Biochemist: Which surface of adenosylcobinamide kinase does this minibinder cover? The enzyme comes from an unclassified Corynebacterium.

The target sequence is: MRTLILGGARSGKSSFAENLIGEASCLYIATARPTPGDYDFAERIARHKSRRPAHWFTEQERDLLEILEEYTRPQSHRPEVDYILVDDLGTWLSYQYDIHKAWDKPRGSLHHLFDELVAKISAFPSTIDLIFVSPEVGMGIIPEYHAGRLFRDELGLLNQMIASAVDRSLFVVAGQALELHKSYD

The starting binder is: PTPEELRHALFPYLGQFVSLARSDDPDSLDANDPRSREKVRSKLEEFARKNPGISERAVEEAMSVFEAFRN

Predicted structure:
Amino acid sequence: MRTLILGGARSGKSSFAENLIGEASCLYIATARPTPGDYDFAERIARHKSRRPAHWFTEQERDLLEILEEYTRPQSHRPEVDYILVDDLGTWLSYQYDIHKAWDKPRGSLHHLFDELVAKISAFPSTIDLIFVSPEVGMGIIPEYHAGRLFRDELGLLNQMIASAVDRSLFVVAGQALELHKSYD
Amino acid sequence: PTPEELRHALFPYLGQFVSLARSDDPDSLDANDPRSREKVRSKLEEFARKNPGISERAVEEAMSVFEAFRN
Repeated sequence: MRTLILGGARSGKSSFAENLIGEASCLYIATARPTPGDYDFAERIARHKSRRPAHWFTEQERDLLEILEEYTRPQSHRPEVDYILVDDLGTWLSYQYDIHKAWDKPRGSLHHLFDELVAKISAFPSTIDLIFVSPEVGMGIIPEYHAGRLFRDELGLLNQMIASAVDRSLFVVAGQALELHKSYD
Repeated sequence: PTPEELRHALFPYLGQFVSLARSDDPDSLDANDPRSREKVRSKLEEFARKNPGISERAVEEAMSVFEAFRN
């Protein structure tokens, strides 16, 4: 099963995703990328890892698209797991803007990466449950500057595209989930 | 350095705060909390002081990505 989990800040969305998996085997994909020499961030990463089950694998260096592609190939050095948890699409997207130097570019400059992610989800093996966590940022205030407006608008579009590619979407608020139903079009 | 080069130095530094803003962790930053916003702003301003040529506008552009998580 493929699941998208949406929520605002402090919604419980990441904890909800972890509780769905429980004690099952999991590859946790951390999408955040630390700035070199930032000891506060490194300590936070270690604290987050210690809260996850000790038997989970963690990927924190390779790109999401590379990892998903690897699972469509014959077995290699990848972990054997029941679940893959991607935490989260917001930090994945911000990193794509960083490495493509696109923060000052108009909307649409990274849509080829959105299309590629959707294609990899569609090709992903049905034997592994795939869970995406993503921030919902479209219900808040509109940022005053271009970079914030770009991020808000493009993450909103990415969330729509992923929702159309997965089997179910959940909106988490106050630690509880509402199931979002696909429209028929 | 061009304005583009300065933004490219600042935005990767912001990425850690975007990650913190999404967290359910009690130690996380909350974009709805003015104290969290001031903490992020202060860190971005400190980075800009250490990297001459980063404008106040570039700091505001980066800060606006963190503020996108306000609801």

Structural biologist: It spans a glycine-rich loop, a basic helix carrying Arg47, His48 and Arg51, acidic Asp88 and Asp98, and a hydrophobic patch around Trp103, Val137 and Phe151. All structures here are computed, so every binding effect is a prediction. Each variant is compared with the reference, the best design so far.

Biochemist: In the binder's first helix, does proline 12 to glutamate make a poorer binder?

Structural biologist: Yes, a predicted poorer binder. Pro12 rests against target Asp98 and hydrogen-bonds through its backbone to Thr35. Glutamate hardly reaches Asp98 and the pose shifts, plausibly because like charges repel.

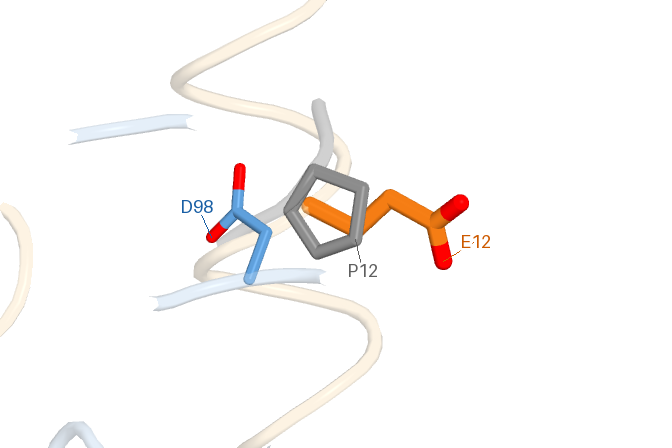
Proline 12 to glutamate beside Asp98, with the old side chain gray, the new one orange and target residues blue. Only one of the repeated predictions is pictured each time, with dashes for its possible hydrogen bonds; the discussion ignores those that don't recur across predictions.

Biochemist: Is histidine 8 to asparagine, in the same helix, an upgrade?

Structural biologist: No, more of a predicted sidegrade, so the reference stays. Both residues lie against target Lys101, which apparently needs no ring as a partner.

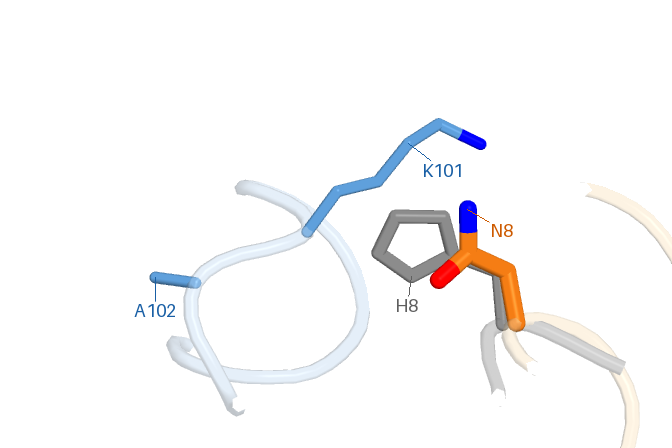
Histidine 8 to asparagine, with target Lys101 and Ala102.

Biochemist: Describe the effect of aspartate 25 to glutamate, in the loop after that helix.

Structural biologist: Predicted affinity falls sharply, leaving no reliable pose. Asp25 hydrogen-bonds to target His48 and forms a salt bridge with Arg51. Glutamate keeps the charge, so its extra length may be the problem.

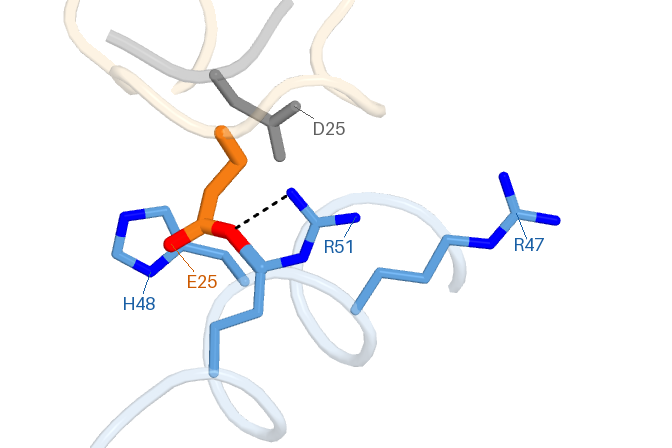
Aspartate 25 to glutamate, with target Arg47, His48 and Arg51.

Biochemist: Does glutamate 61 to threonine, in the third helix, weaken binding?

Structural biologist: Yes, greatly in the prediction, and the binder's placement becomes uncertain. Glu61 lies along target Tyr145 and His146 and hydrogen-bonds to the backbone of His146 and Ala147. Short, neutral threonine probably cannot replace those bonds.

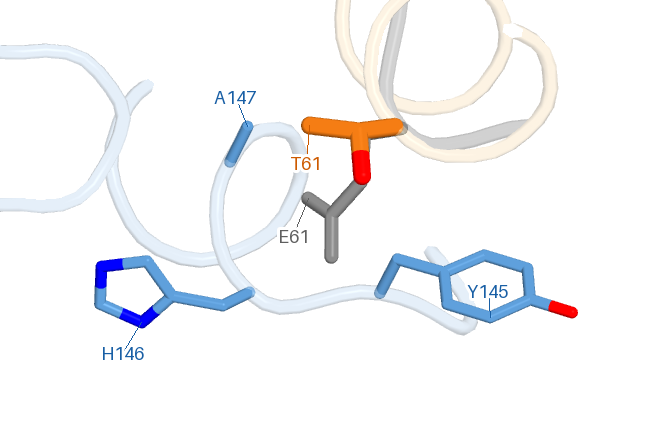
Glutamate 61 to threonine, with target Tyr145, His146 and Ala147.

Biochemist: Is combining phenylalanine 11 to tyrosine, aspartate 24 to valine and aspartate 27 to glutamate an upgrade?

Structural biologist: No, a large predicted downgrade, without a dependable pose. In the reference, first-helix Phe11 sits against target Trp103 and Ala147. In the binder's loop, Asp24 hydrogen-bonds to the backbone of target Gly12 and Ser14, which valine's side chain cannot do, and Asp27 pairs with Arg47. Any of the changes could be responsible.

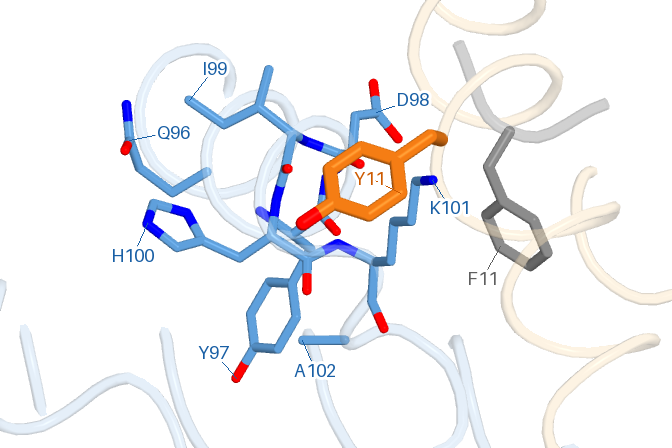
Phenylalanine 11 to tyrosine, laid onto the earlier pose, near target Tyr97, Asp98 and Lys101.

Biochemist: What happens with phenylalanine 11 to tyrosine, valine 65 to asparagine and phenylalanine 69 to lysine?

Structural biologist: Predicted affinity plunges, and no convincing complex emerges. From the third helix, Val65 joins Phe11 on target Trp103 and Ala147, while Phe69 covers Pro135, Val137 and Phe151. Burying polar groups there is probably costly, though their separate effects are unknown.

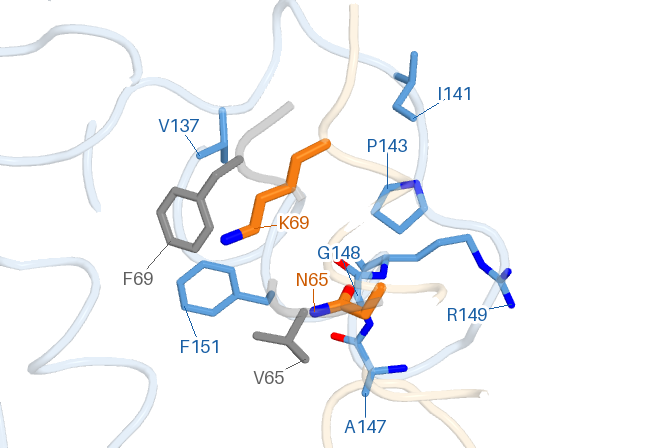
Phenylalanine 69 to lysine and valine 65 to asparagine, laid onto the earlier pose, with target Val137, Ala147 and Phe151.

Biochemist: Does proline 12 to serine give a poorer binder?

Structural biologist: No, a predicted better binder, and it becomes the reference. Serine gives up the Thr35 bond but hydrogen-bonds to target Asp98 through both backbone and side chain. Unlike proline, it has a backbone NH to donate, and unlike glutamate, it is neutral, which likely suits this acid.

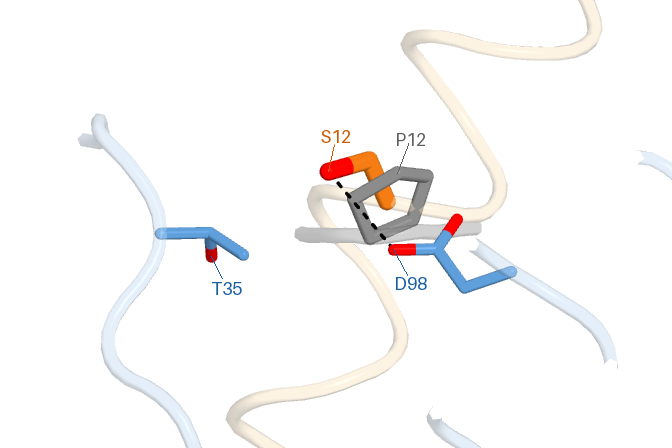
Proline 12 to serine, with target Thr35 and Asp98.

Biochemist: Is aspartate 25 to tryptophan, with glutamate 60 to valine and alanine 68 to tyrosine, an upgrade?

Structural biologist: No, a steep predicted downgrade, with no trustworthy pose. Tryptophan cannot keep Asp25's salt bridge to target Arg51. In the third helix, Glu60 leans on target Tyr145, and Ala68 only grazes the pocket around Val137 and Phe151. Tyrosine might overfill it, but the causes cannot be separated.

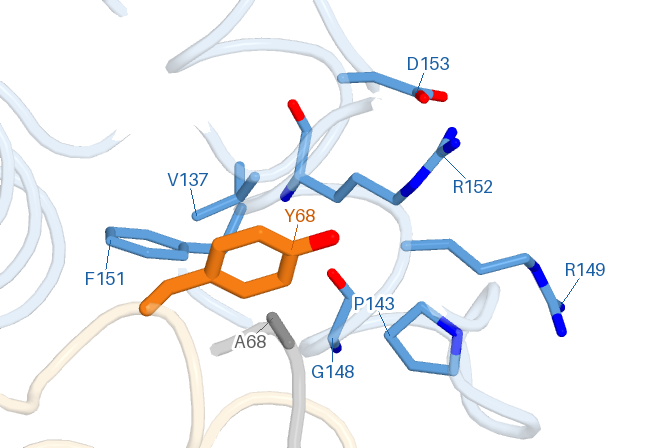
Alanine 68 to tyrosine, laid onto the earlier pose, with target Val137, Phe151 and Arg152.

Biochemist: Describe the effect of asparagine 71 to valine, at the binder's C-terminus.

Structural biologist: Predicted affinity falls. Asn71 brushes target Gly8, Ala9 and Gly140, and valine only Gly140. Binder Asp30 also loses its salt bridge to Arg10. Such light contacts hardly explain the drop.

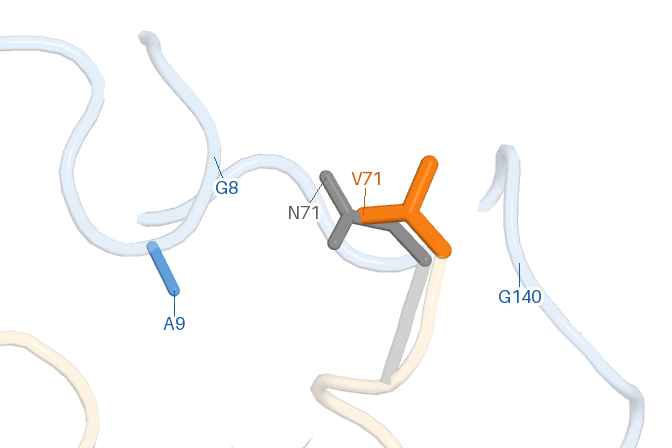
Asparagine 71 to valine, with target Gly8, Ala9 and Gly140.

Biochemist: Do histidine 8 to asparagine, serine 28 to alanine and alanine 68 to valine together make a poorer binder?

Structural biologist: No, a better one by prediction, and all three carry forward. Asn8 stays against target Lys101, and Ala28, in the loop, bonds to Arg10 through its backbone where serine also made a hydrogen bond. Val68 nestles against target Val137, Gly148, Phe151 and Arg152, which alanine scarcely reaches. Better filling is a plausible cause, but no variant isolates it.

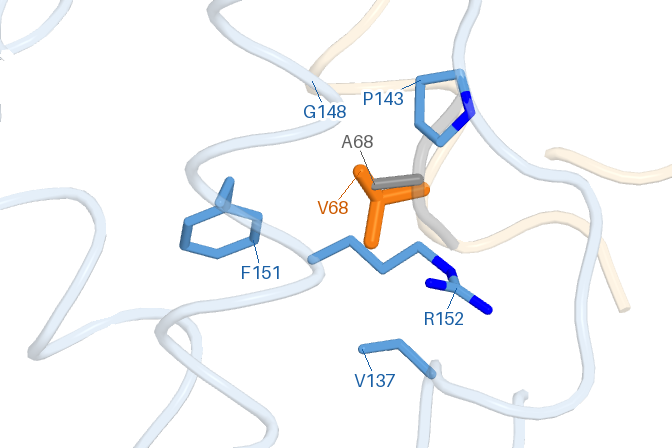
Alanine 68 to valine, with target Val137, Gly148, Phe151 and Arg152.

Biochemist: Is glutamate 61 to tyrosine an upgrade?

Structural biologist: No, a major predicted downgrade. Tyrosine still meets target Tyr145 but loses the bonds to the His146 and Ala147 backbone. Together with the threonine result, this suggests that the start of that target helix wants a carboxylate, as exposed backbone NH groups often do.

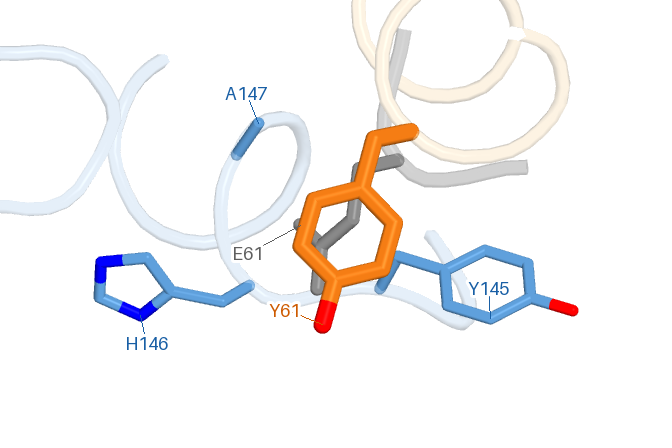
Glutamate 61 to tyrosine, with target Tyr145, His146 and Ala147.

Biochemist: What follows from serine 12 to histidine, arginine 22 to asparagine and aspartate 24 to glutamine?

Structural biologist: Predicted affinity holds steady, and the reference stays. His12 keeps a hydrogen bond to target Asp98 and adds contact with Thr35. Asn22, ending the first helix, trades arginine's salt bridges with target Asp87 and Asp88 for packing against Asp88 and Pro135. Gln24 touches target Ser14 but loses aspartate's bonds to the backbone there. Gains and losses may cancel.

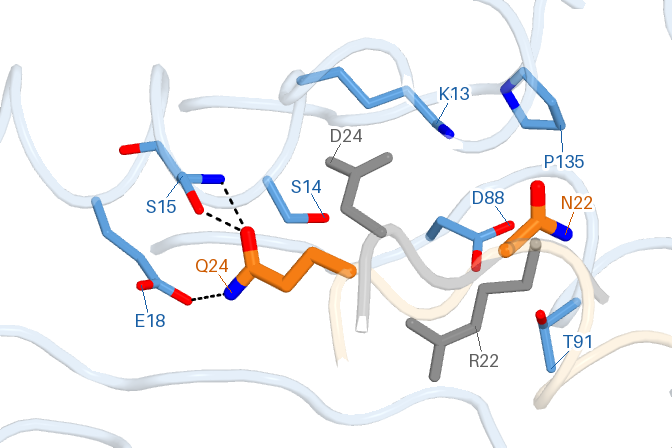
Aspartate 24 to glutamine and arginine 22 to asparagine, with target Lys13, Ser14, Asp88 and Pro135.

Biochemist: Does aspartate 30 to tyrosine, in the loop, weaken binding?

Structural biologist: Yes, it is predicted to. Asp30 rests against target Arg10, whereas tyrosine finds no lasting partner, and binder Ser12 loses its bonds to Asp98. A small acid probably suits that arginine better.

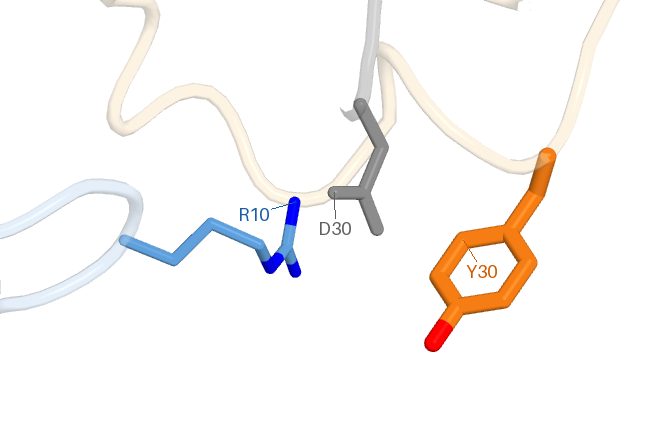
Aspartate 30 to tyrosine beside target Arg10, with the old binder laid onto the new pose.

Biochemist: Is arginine 22 to serine an upgrade?

Structural biologist: Yes, a predicted upgrade, and the new reference. Serine gives up the salt bridges to target Asp87 and Asp88, but hydrogen-bonds to Asp88 and keeps the backbone bond to Lys13. Binder Tyr13 and Pro26 gain contacts with target Gly37 and Arg51, though others are lost. Perhaps a smaller residue lets the binder settle more comfortably.

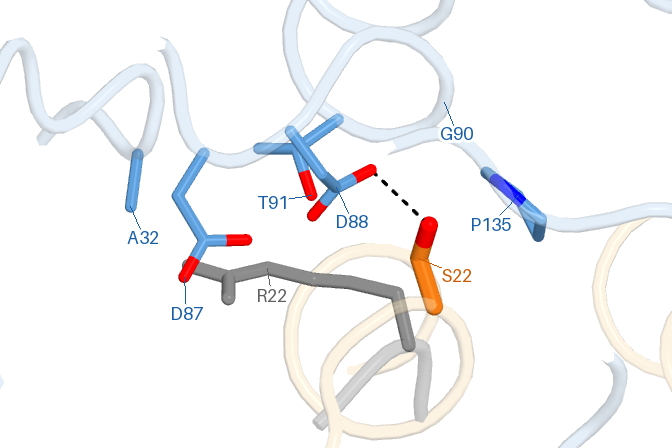
Arginine 22 to serine, with target Asp87, Asp88 and Thr91.

Biochemist: Describe the effect of leucine 29 to serine, in the loop.

Structural biologist: Predicted affinity falls steeply. Neither residue steadily touches the target, so direct contacts cannot explain it. Binder Ser12 and Tyr13 lose contacts, hinting that leucine supports the binder's own shape.

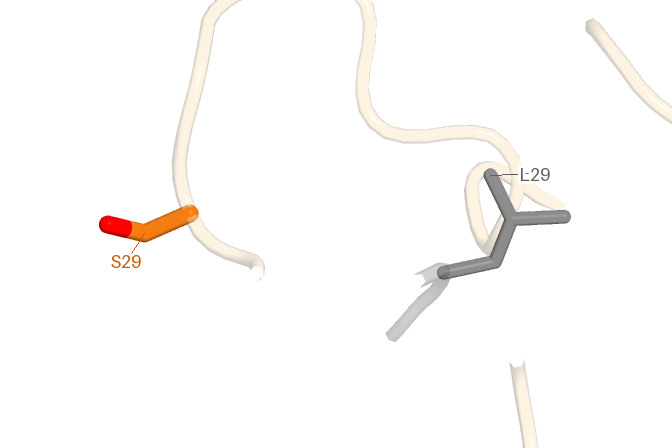
Leucine 29 to serine, with the old binder laid onto the new pose and no target residue close enough to draw.

Biochemist: Which design is best overall?

Structural biologist: The one carrying Asn8, Ser12, Ser22, Ala28 and Val68. It is predicted to bind far better than the start, with a confidently modeled interface.

Its sequence is: PTPEELRNALFSYLGQFVSLASSDDPDALDANDPRSREKVRSKLEEFARKNPGISERAVEEAMSVFEVFRN

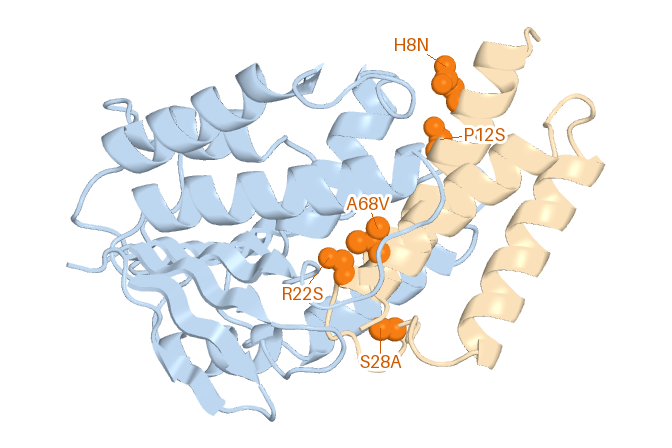
The final complex, with the target pale blue, the binder pale orange and the changed side chains as orange spheres.

Biochemist: What does this target want from a binder?

Structural biologist: The predictions favor hydrophobic binder residues Phe11, Val65, Val68 and Phe69 over the target patch around Trp103, Val137 and Phe151, with Glu61 bonding to the backbone of target His146 and Ala147. They favor small, neutral hydrogen-bond donors at binder positions 12 and 22, facing target Asp98 and Asp88. In the binder's loop they favor aspartates at 25 and 30, toward target His48 and Arg10, while Asp24 and Asp27 supply further polar contacts.

They argue against an acid at binder position 12, a longer side chain at 25, and replacing Glu61 or Asn71. Polar groups on the hydrophobic patch look risky, though the evidence comes only from combined changes. They also favor keeping Leu29, despite its lack of steady contact with the target.